# Fitting an antibody to an acidic sheet

A tyrosine lies among the strands of this site, with leucines beside it and glutamates and aspartates spread around them. It belongs to the target, a transport-associated OB type 2 domain-containing protein from Sandaracinus amylolyticus. All structures here are computed, and changes in binding reflect a model's rating of each interface, with nothing measured.

Target sequence: MLAVEREDEDGPRWAVMSTALGRARLRVHPRCASPALGAQSIELDVDERLELGGNAQRTDERSPRWTQHDDAIEWIGSVEEVEDEGLVYLRLAPDCLVTIEAAPDAFVAGEWLHLALRARSVTVCAFGV

Starting antibody Fv: VH: QVQLVQSGAEVKKPGASVKVSCKASGYTFTGRYIHWVRQAPGQGLEWIGKINTKNDKKHFNQKFEDRATLTVDRSTSTVYMELSSLRSEDTAVYYCAKANLYGFAYWGQGTTVTVSS VL: DIQMTQSPSSLSASVGDRVTITCRTSGNVWKHLAWYQQKPGKAPKLLIYNAYSLADAVPSRFSGSGSGTDYTLTISSLQPEDFATYYCQHRGPSSVTFGGGTKVEIK

Backbone model:
């Protein structure tokens, strides 16, 4: 299992990491320091808006999932809360809560979603343990 | 234009209750949260709780959970915050607030509650 | 719930000074951290959201930085209208926490 890894500094930085849901390759957020190797806490940022019928579908799945492709990331997660103007709190794991923008009233708490996101739209900020 | 207009100042005795109103306009009221925040004289901001105006889902700061009550009158687009068993340390300005995607962008004008013997 | 420790509680500064205010958190808050400015008798005003981003109409002398549990608000060149109290805030799905505030006073 690979630990968090730094890439060369040409263009966007990338980190390769092992998660409970599998191996992931994520772009490092430009405002975050380069991650250190080893076990770390991570935070995710999603630079796409959710669109029901586009990059988001309701699902009967009830198990979180993370499937990595070269140019896409698939997530299955639950909507824990929706704040005003469509800020969705998506739960991927007990310690992984991601906020994603959506249209107002598009989603409600308690839903499970299958997302298909562009890999470049997801960035990571890793912190020491 | 989002507006939150609060009820007027209150003076109360210890042990009493106070009910502050927050009338909202300029946006789709139902299905949004209204937050309550207070500020004692010379002190910082303290979050009290929030209520969802569609399904009455509530979240509270644990400090207030036993004494604060949040309610909604959908017909008047108004949220109420009631604080019971008042003490002198509950003297504060009470604000309602509404978030946007980024933070608490809209605030009521504040309601001064004074608790004195 | 996230606990927020803000420092200093107050500071004195002159117009033109660089001012730095810190906020330490009990857990990772990375993108869920905001900064507010409050003047006497007024409701707070949002300055910084997502730890780094300026809210609308906020001057570029304000900036946010930090990650994990340590965050900083910087005013690069203090102006007369910047004498106020500043608060950090964490907003989660079920709770909101404010820092204790930092009062910036004229020297």
């Amino acid at each position: 299992m690979l630990a968090v890894e730094r890439e060369d500094e040409d263009g966007p930085r990338w980190a390769v990491m092992s998660t409970a849901l599998g191996r992931a390759r994520l772009r490092v957020h430009p405002r975050c320091a380069s991650p250190a190797l080893g076990a770390q806490s991570i935070e995710l940022d999603v630079d796409e808006r959710l669109e029901l019928g586009g990059n988001a579908q309701r699902t009967d799945e009830r198990s979180p999932r993370w499937t990595q492709h070269d140019d896409a990331i698939e997530w299955i997660g639950s909507v824990e809360e929706v704040e005003d103007e469509g800020l969705v709190y998506l739960r991927l794991a007990p310690d992984c809560l991601v906020t994603i923008e959506a249209a107002p009233d598009a989603f409600v708490a308690g839903e499970w979603l299958h997302l298909a996101l562009r890999a470049r739209s997801v960035t990571v900020c890793a912190f020491g343990v | 234009q989002v507006q939150l207009v609060q009820s007027g100042a209150e003076v109360k005795k210890p042990g009493a209750s106070v009910k502050v109103s927050c009338k909202a306009s300029g946006y789709t009221f139902t299905g949004r949260y209204i937050h309550w925040v207070r500020q004692a004289p010379g002190q910082g901001l303290e979050w009290i709780g929030k209520i969802n105006t569609k399904n009455d889902k509530k979240h509270f700061n644990q400090k207030f959970e036993d004494r604060a009550t949040l309610t909604v009158d959908r017909s008047t687009s108004t949220v109420y915050m009631e604080l019971s068993s008042l003490r002198s340390e509950d003297t504060a300005v009470y604000y309602c607030a509404k978030a946007n995607l980024y933070g608490f962008a809209y605030w009521g004008q504040g309601t001064t509650v004074t608790v004195s013997s | 719930d996230i606990q927020m420790t803000q420092s200093p509680s107050s500071l004195s500064a002159s117009v033109g000074d660089r001012v730095t205010i810190t906020c330490r958190t009990s857990g990772n808050v990375w993108k869920h951290l905001a900064w507010y400015q409050q003047k006497p008798g007024k409701a707070p005003k949002l300055l910084i959201y997502n730890a780094y981003s300026l809210a609308d109409a906020v001057p570029s002398r304000f900036s946010g930085s930090g990650s994990g549990t340590d965050y900083t608000l910087t005013i690069s060149s203090l102006q007369p209208e910047d004498f106020a109290t500043y608060y950090c805030q964490h907003r989660g799905p079920s709770s909101v926490t404010f820092g204790g505030g930092t009062k910036v006073e004229i020297k």

Antibody residues are marked VH or VL and numbered sequentially along each chain; unmarked residues are the target's. Each round edits the incumbent, the best design so far.

## Round 1

Problem: VH Leu101 rests against target Glu85, Leu87 and Glu101, while VL Gly92 grazes Glu83 and Tyr89. What do VH Leu101Lys and VL Gly92Leu do?

Solution: Predicted affinity falls, and the incumbent stays. The lysine forms a salt bridge with Glu101 but leaves Glu85, and VL Leu92 finds no lasting partner. The VH Lys98 bridge to Asp84 and the VL Arg91 backbone hydrogen bond to Tyr89 disappear, perhaps outweighing the new charge pair.

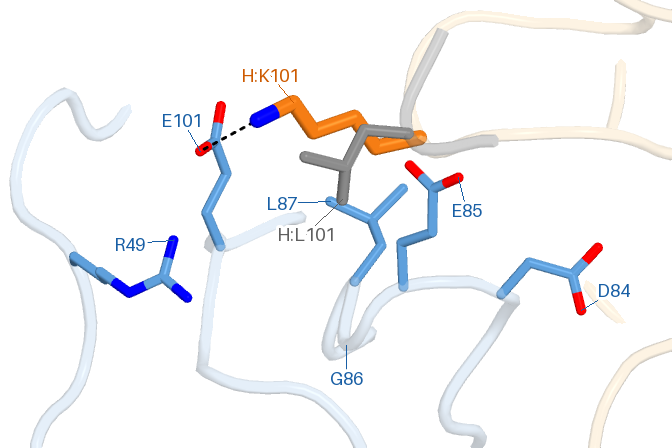
VH Leu101Lys, with the old side chain gray, the new one orange, and target residues including Glu85, Leu87 and Glu101 blue. Here and below, any dashes link polar atoms that lie close in one sampled model; the description keeps to bonds found in a majority of the models.

## Round 2

Problem: VH Tyr33 hydrogen-bonds to target Glu81, and VL Arg91 makes a backbone bond to Tyr89. How do VH Tyr33Phe and VL Arg91Leu fare?

Solution: The calculation strongly disfavors the pair, which is dropped. The backbone bond survives, but phenylalanine lacks the hydroxyl that bonds to Glu81. Removing both that donor and a positive charge probably suits this acidic surface poorly, despite new hydrogen bonds elsewhere.

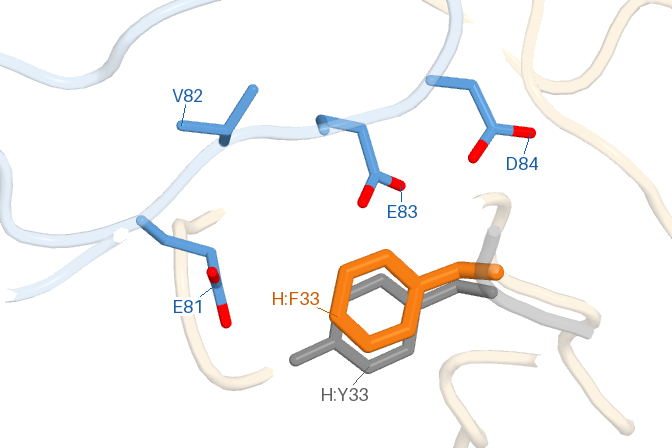
VH Tyr33Phe beside target Glu81, Glu83 and Asp84.

## Round 3

Problem: Suppose VH Leu101His replaces the leucine touching target Glu85, Leu87 and Glu101, alongside VL Gly92Leu near Tyr89. What follows?

Solution: This is a far poorer predicted binder and is set aside. The model cannot place the antibody reliably, so contacts offer no explanation.

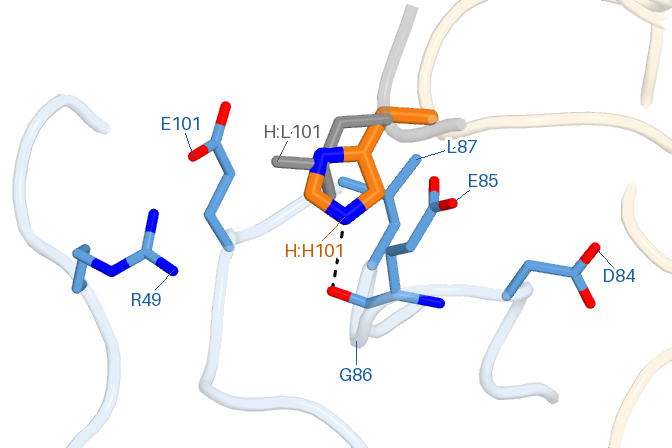
VH Leu101His with target Glu85, Leu87 and Glu101.

## Round 4

Problem: VH Asn100 brushes target Asp84 and Glu85, while VL Trp30 covers a patch including His29, Glu43 and Cys125. What comes of VH Asn100Asp with VL Trp30Phe?

Solution: Predicted affinity hardly moves, so the incumbent remains. The aspartate stays peripheral, and the smaller ring keeps only Glu43. The tryptophan's broad coverage appears dispensable in this setting.

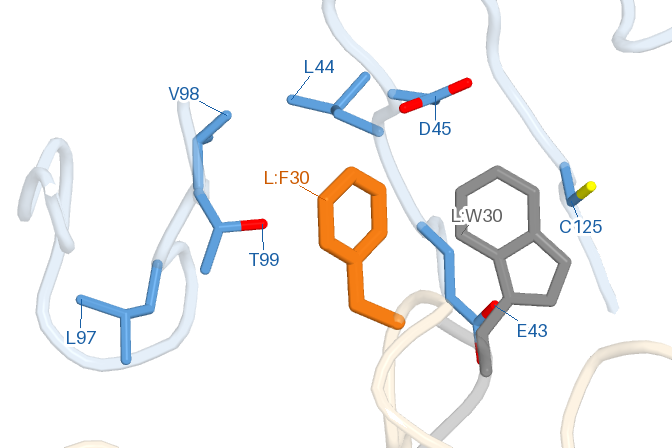
VL Trp30Phe near target Glu43, Asp45 and Cys125.

## Round 5

Problem: VH Tyr102 just reaches target Glu101, and VL His32 lies against Thr99. What is the effect of VH Tyr102Arg plus VL His32Leu?

Solution: The pair is expected to help, and both edits carry forward. The leucine touches Tyr89 as well as Thr99, and VL Trp30 shifts from His29, Cys32 and Glu43 toward Asp95 and Leu97. The arginine has no stable contact. Better packing or long-range attraction to the acidic surface could be responsible.

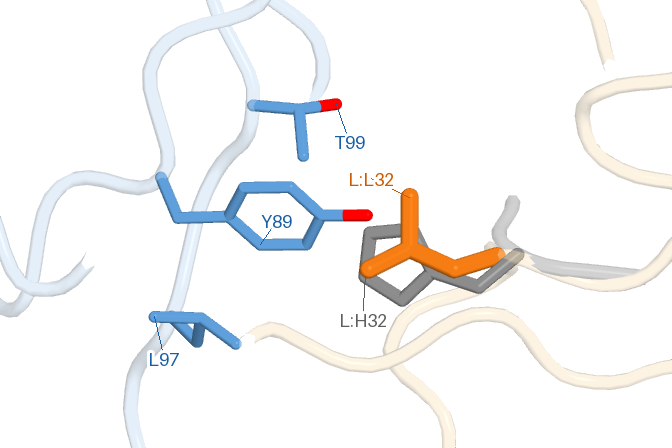
VL His32Leu with target Tyr89, Leu97 and Thr99.

## Round 6

Problem: VL Leu32 now sits against target Tyr89 and Thr99. How does VL Leu32Gln compare?

Solution: Predicted affinity rises, giving a new incumbent. Glutamine gives up Tyr89 but still touches Thr99 and now hydrogen-bonds to it. A flexible amide likely satisfies the threonine in a way leucine cannot.

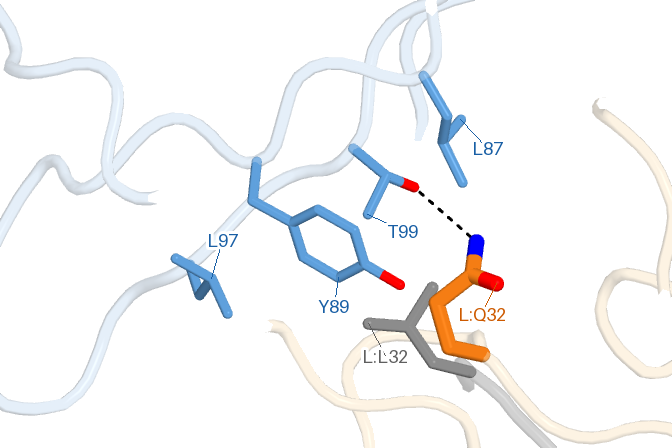
VL Leu32Gln beside target Tyr89 and Thr99.

## Round 7

Problem: VH Tyr27, in the first VH binding loop, has no persistent contact with the target. What does VH Tyr27Asn change?

Solution: The calculation is essentially indifferent, and the edit is left behind. Asparagine also stays off the target. Elsewhere VH Lys54 gains a salt bridge to Asp105 while VH Lys98 loses its bridge to Glu85, shifts that may cancel.

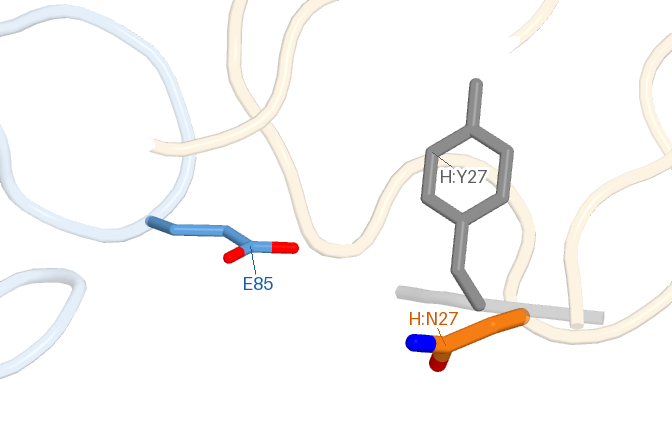
VH Tyr27Asn with target Glu85.

## Round 8

Problem: VL Tyr52 leans on His29 and Arg31 in a target loop. What happens with VL Tyr52Val?

Solution: The edit is expected to hurt, so tyrosine stays. Valine retains Arg31 but loses His29, probably because its short, branched side chain cannot span the loop as a ring does.

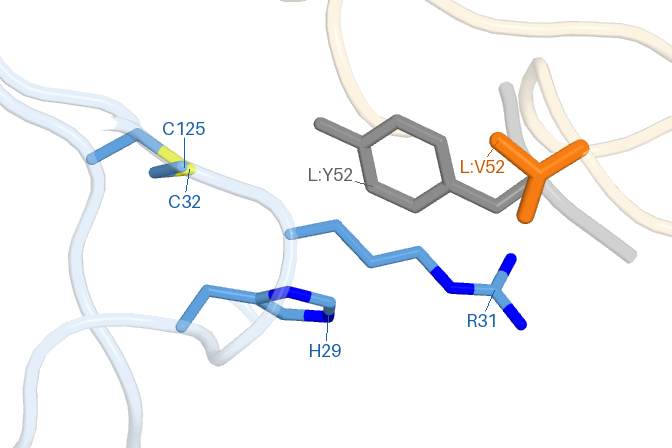
VL Tyr52Val near target His29 and Arg31.

## Round 9

Problem: VH Lys50 forms a salt bridge with target Glu83, and VL Trp30 touches Leu97. Where do VH Lys50Asp and VL Trp30Gly lead?

Solution: Predicted affinity falls sharply, and neither edit is kept. No dependable bound arrangement emerges. Repulsion from Glu83 and the missing tryptophan ring are plausible causes, though they cannot be separated here.

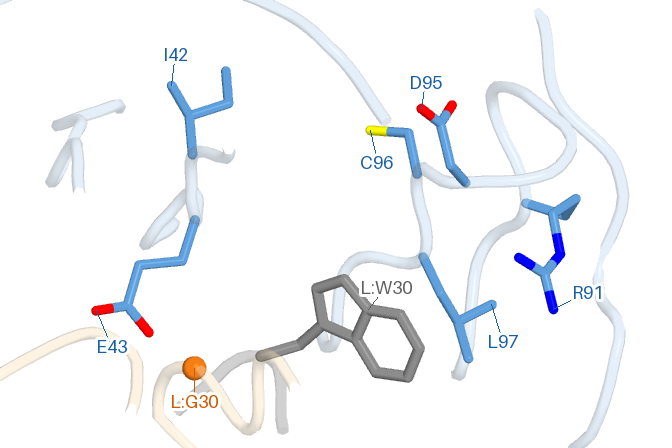
VL Trp30Gly with target Asp95, Cys96 and Leu97.

## Round 10

Problem: VH Leu101 nestles against target Glu85, Gly86, Leu87 and Glu101, and VL Tyr52 against His29 and Arg31. What about VH Leu101Pro with VL Tyr52Arg?

Solution: The result is a much poorer predicted binder, and the incumbent holds. Proline loses Gly86; arginine loses His29 but bridges to Asp45. Proline may strain its loop, and the new bridge may not make up for the tyrosine ring.

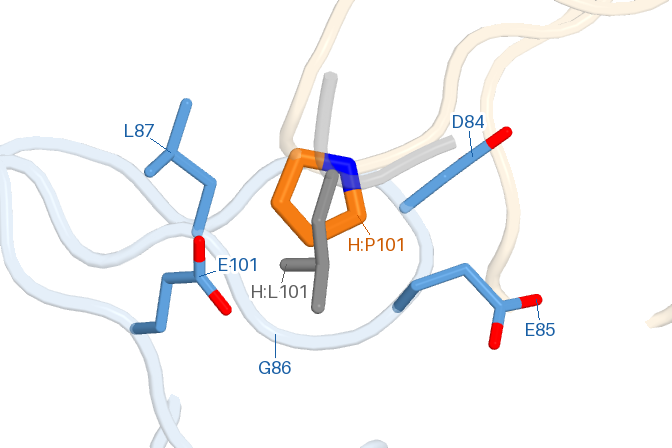
VH Leu101Pro beside target Glu85, Gly86 and Leu87.

## Round 11

Problem: VL Lys31 touches target Glu43 and pairs with Asp45, while VL Tyr52 covers His29 and Arg31. How are VL Lys31Thr and VL Tyr52Asn received?

Solution: They are heavily disfavored by the calculation and discarded. Threonine makes a backbone hydrogen bond to Glu43 but has no charge for Asp45, and asparagine only skims Arg31. Losing the salt bridge and ring together is the likely cost.

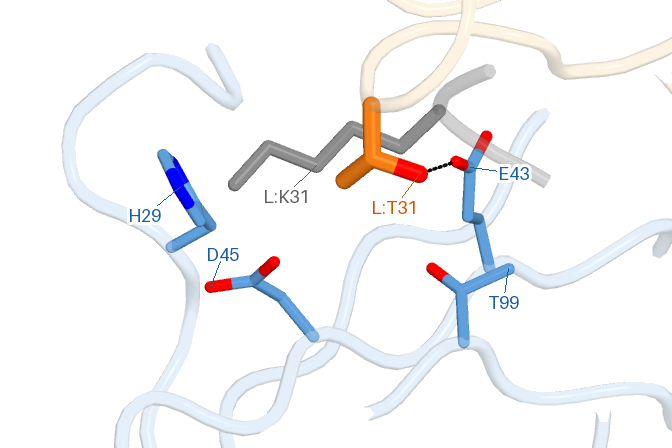
VL Lys31Thr near target Glu43 and Asp45.

## Round 12

Problem: VH Tyr33 bonds to target Glu81 and touches Glu83; VL Asn28 bonds to the Ile42 backbone and touches Phe127. What do VH Tyr33Lys and VL Asn28Lys bring?

Solution: This better predicted binder becomes the incumbent. VH Lys33 forms salt bridges with Glu81 and Glu83 and bonds to the Val82 backbone, though VH Lys57 loses its Glu81 bridge. VL Lys28 pairs with Asp95, bonds to Ser41 and keeps Phe127. Matching the target's negative charge probably explains the gain, with each lysine's share unknown.

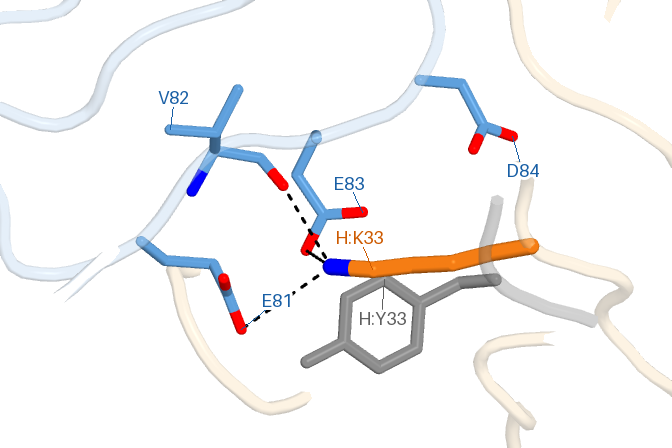
VH Tyr33Lys with target Glu81, Val82 and Glu83.

## Round 13

Problem: VH Leu101 still contacts target Glu85, Gly86, Leu87 and Glu101, and VL Tyr52 meets His29 and Arg31. How do VH Leu101Tyr and VL Tyr52Phe perform?

Solution: Predicted affinity falls, so both are dropped. Phenylalanine keeps the loop contacts and adds Cys125, whereas the new tyrosine trades Glu85 and Gly86 for Ile100. The VL Gly64 backbone bond to Arg31 also vanishes. Either the added bulk in VH or the missing hydroxyl in VL may be responsible.

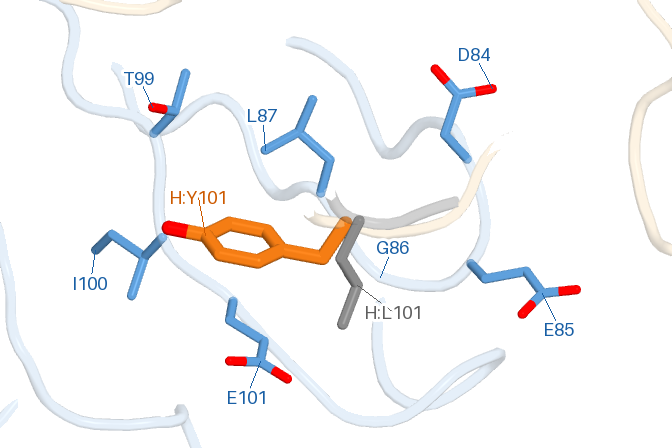
VH Leu101Tyr beside target Leu87, Ile100 and Glu101.

## Round 14

Problem: VL Gln32 touches target Tyr89 and hydrogen-bonds to Thr99. What does VL Gln32Arg do?

Solution: Predicted affinity stays about level, and glutamine is retained. Arginine still touches Thr99 but bonds to Tyr89 instead, apparently an even exchange.

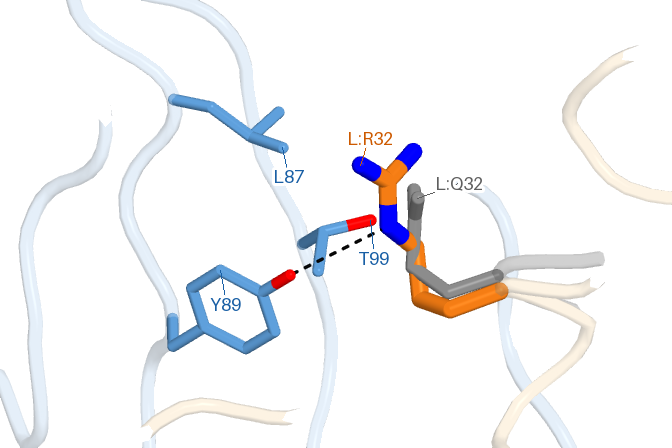
VL Gln32Arg with target Leu87, Tyr89 and Thr99.

## What this target wants

The best design comes from round 12 and is a far better predicted binder than the start, with a confidently modelled interface. It carries VH Tyr33Lys, VH Tyr102Arg, VL Asn28Lys and VL His32Gln.

Final sequence: VH: QVQLVQSGAEVKKPGASVKVSCKASGYTFTGRKIHWVRQAPGQGLEWIGKINTKNDKKHFNQKFEDRATLTVDRSTSTVYMELSSLRSEDTAVYYCAKANLRGFAYWGQGTTVTVSS VL: DIQMTQSPSSLSASVGDRVTITCRTSGKVWKQLAWYQQKPGKAPKLLIYNAYSLADAVPSRFSGSGSGTDYTLTISSLQPEDFATYYCQHRGPSSVTFGGGTKVEIK

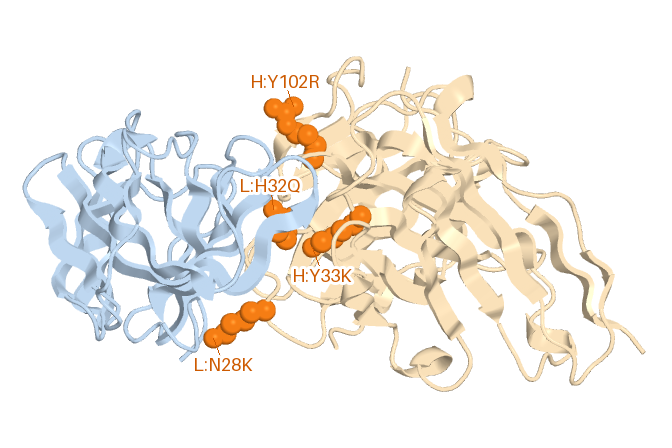
The final complex, with the target pale blue, the antibody pale orange and side chains that differ from the start as orange spheres.

The predictions favor positive side chains facing the target's acids: VH Lys33 and VH Lys50 at the Glu81 to Glu83 strand, VL Lys28 at Asp95, and VL Lys31 at Asp45. At VL position 32, they favor a flexible hydrogen-bond donor that reaches Thr99 or Tyr89. For packing, they support leucine at VH position 101, tyrosine at VL position 52 and probably an aromatic ring at VL position 30.

They disfavor shrinking VL Tyr52. On the less direct evidence of paired edits, they also argue against replacing VH Leu101, enlarging VL Gly92, and removing or reversing positive charges at the interface.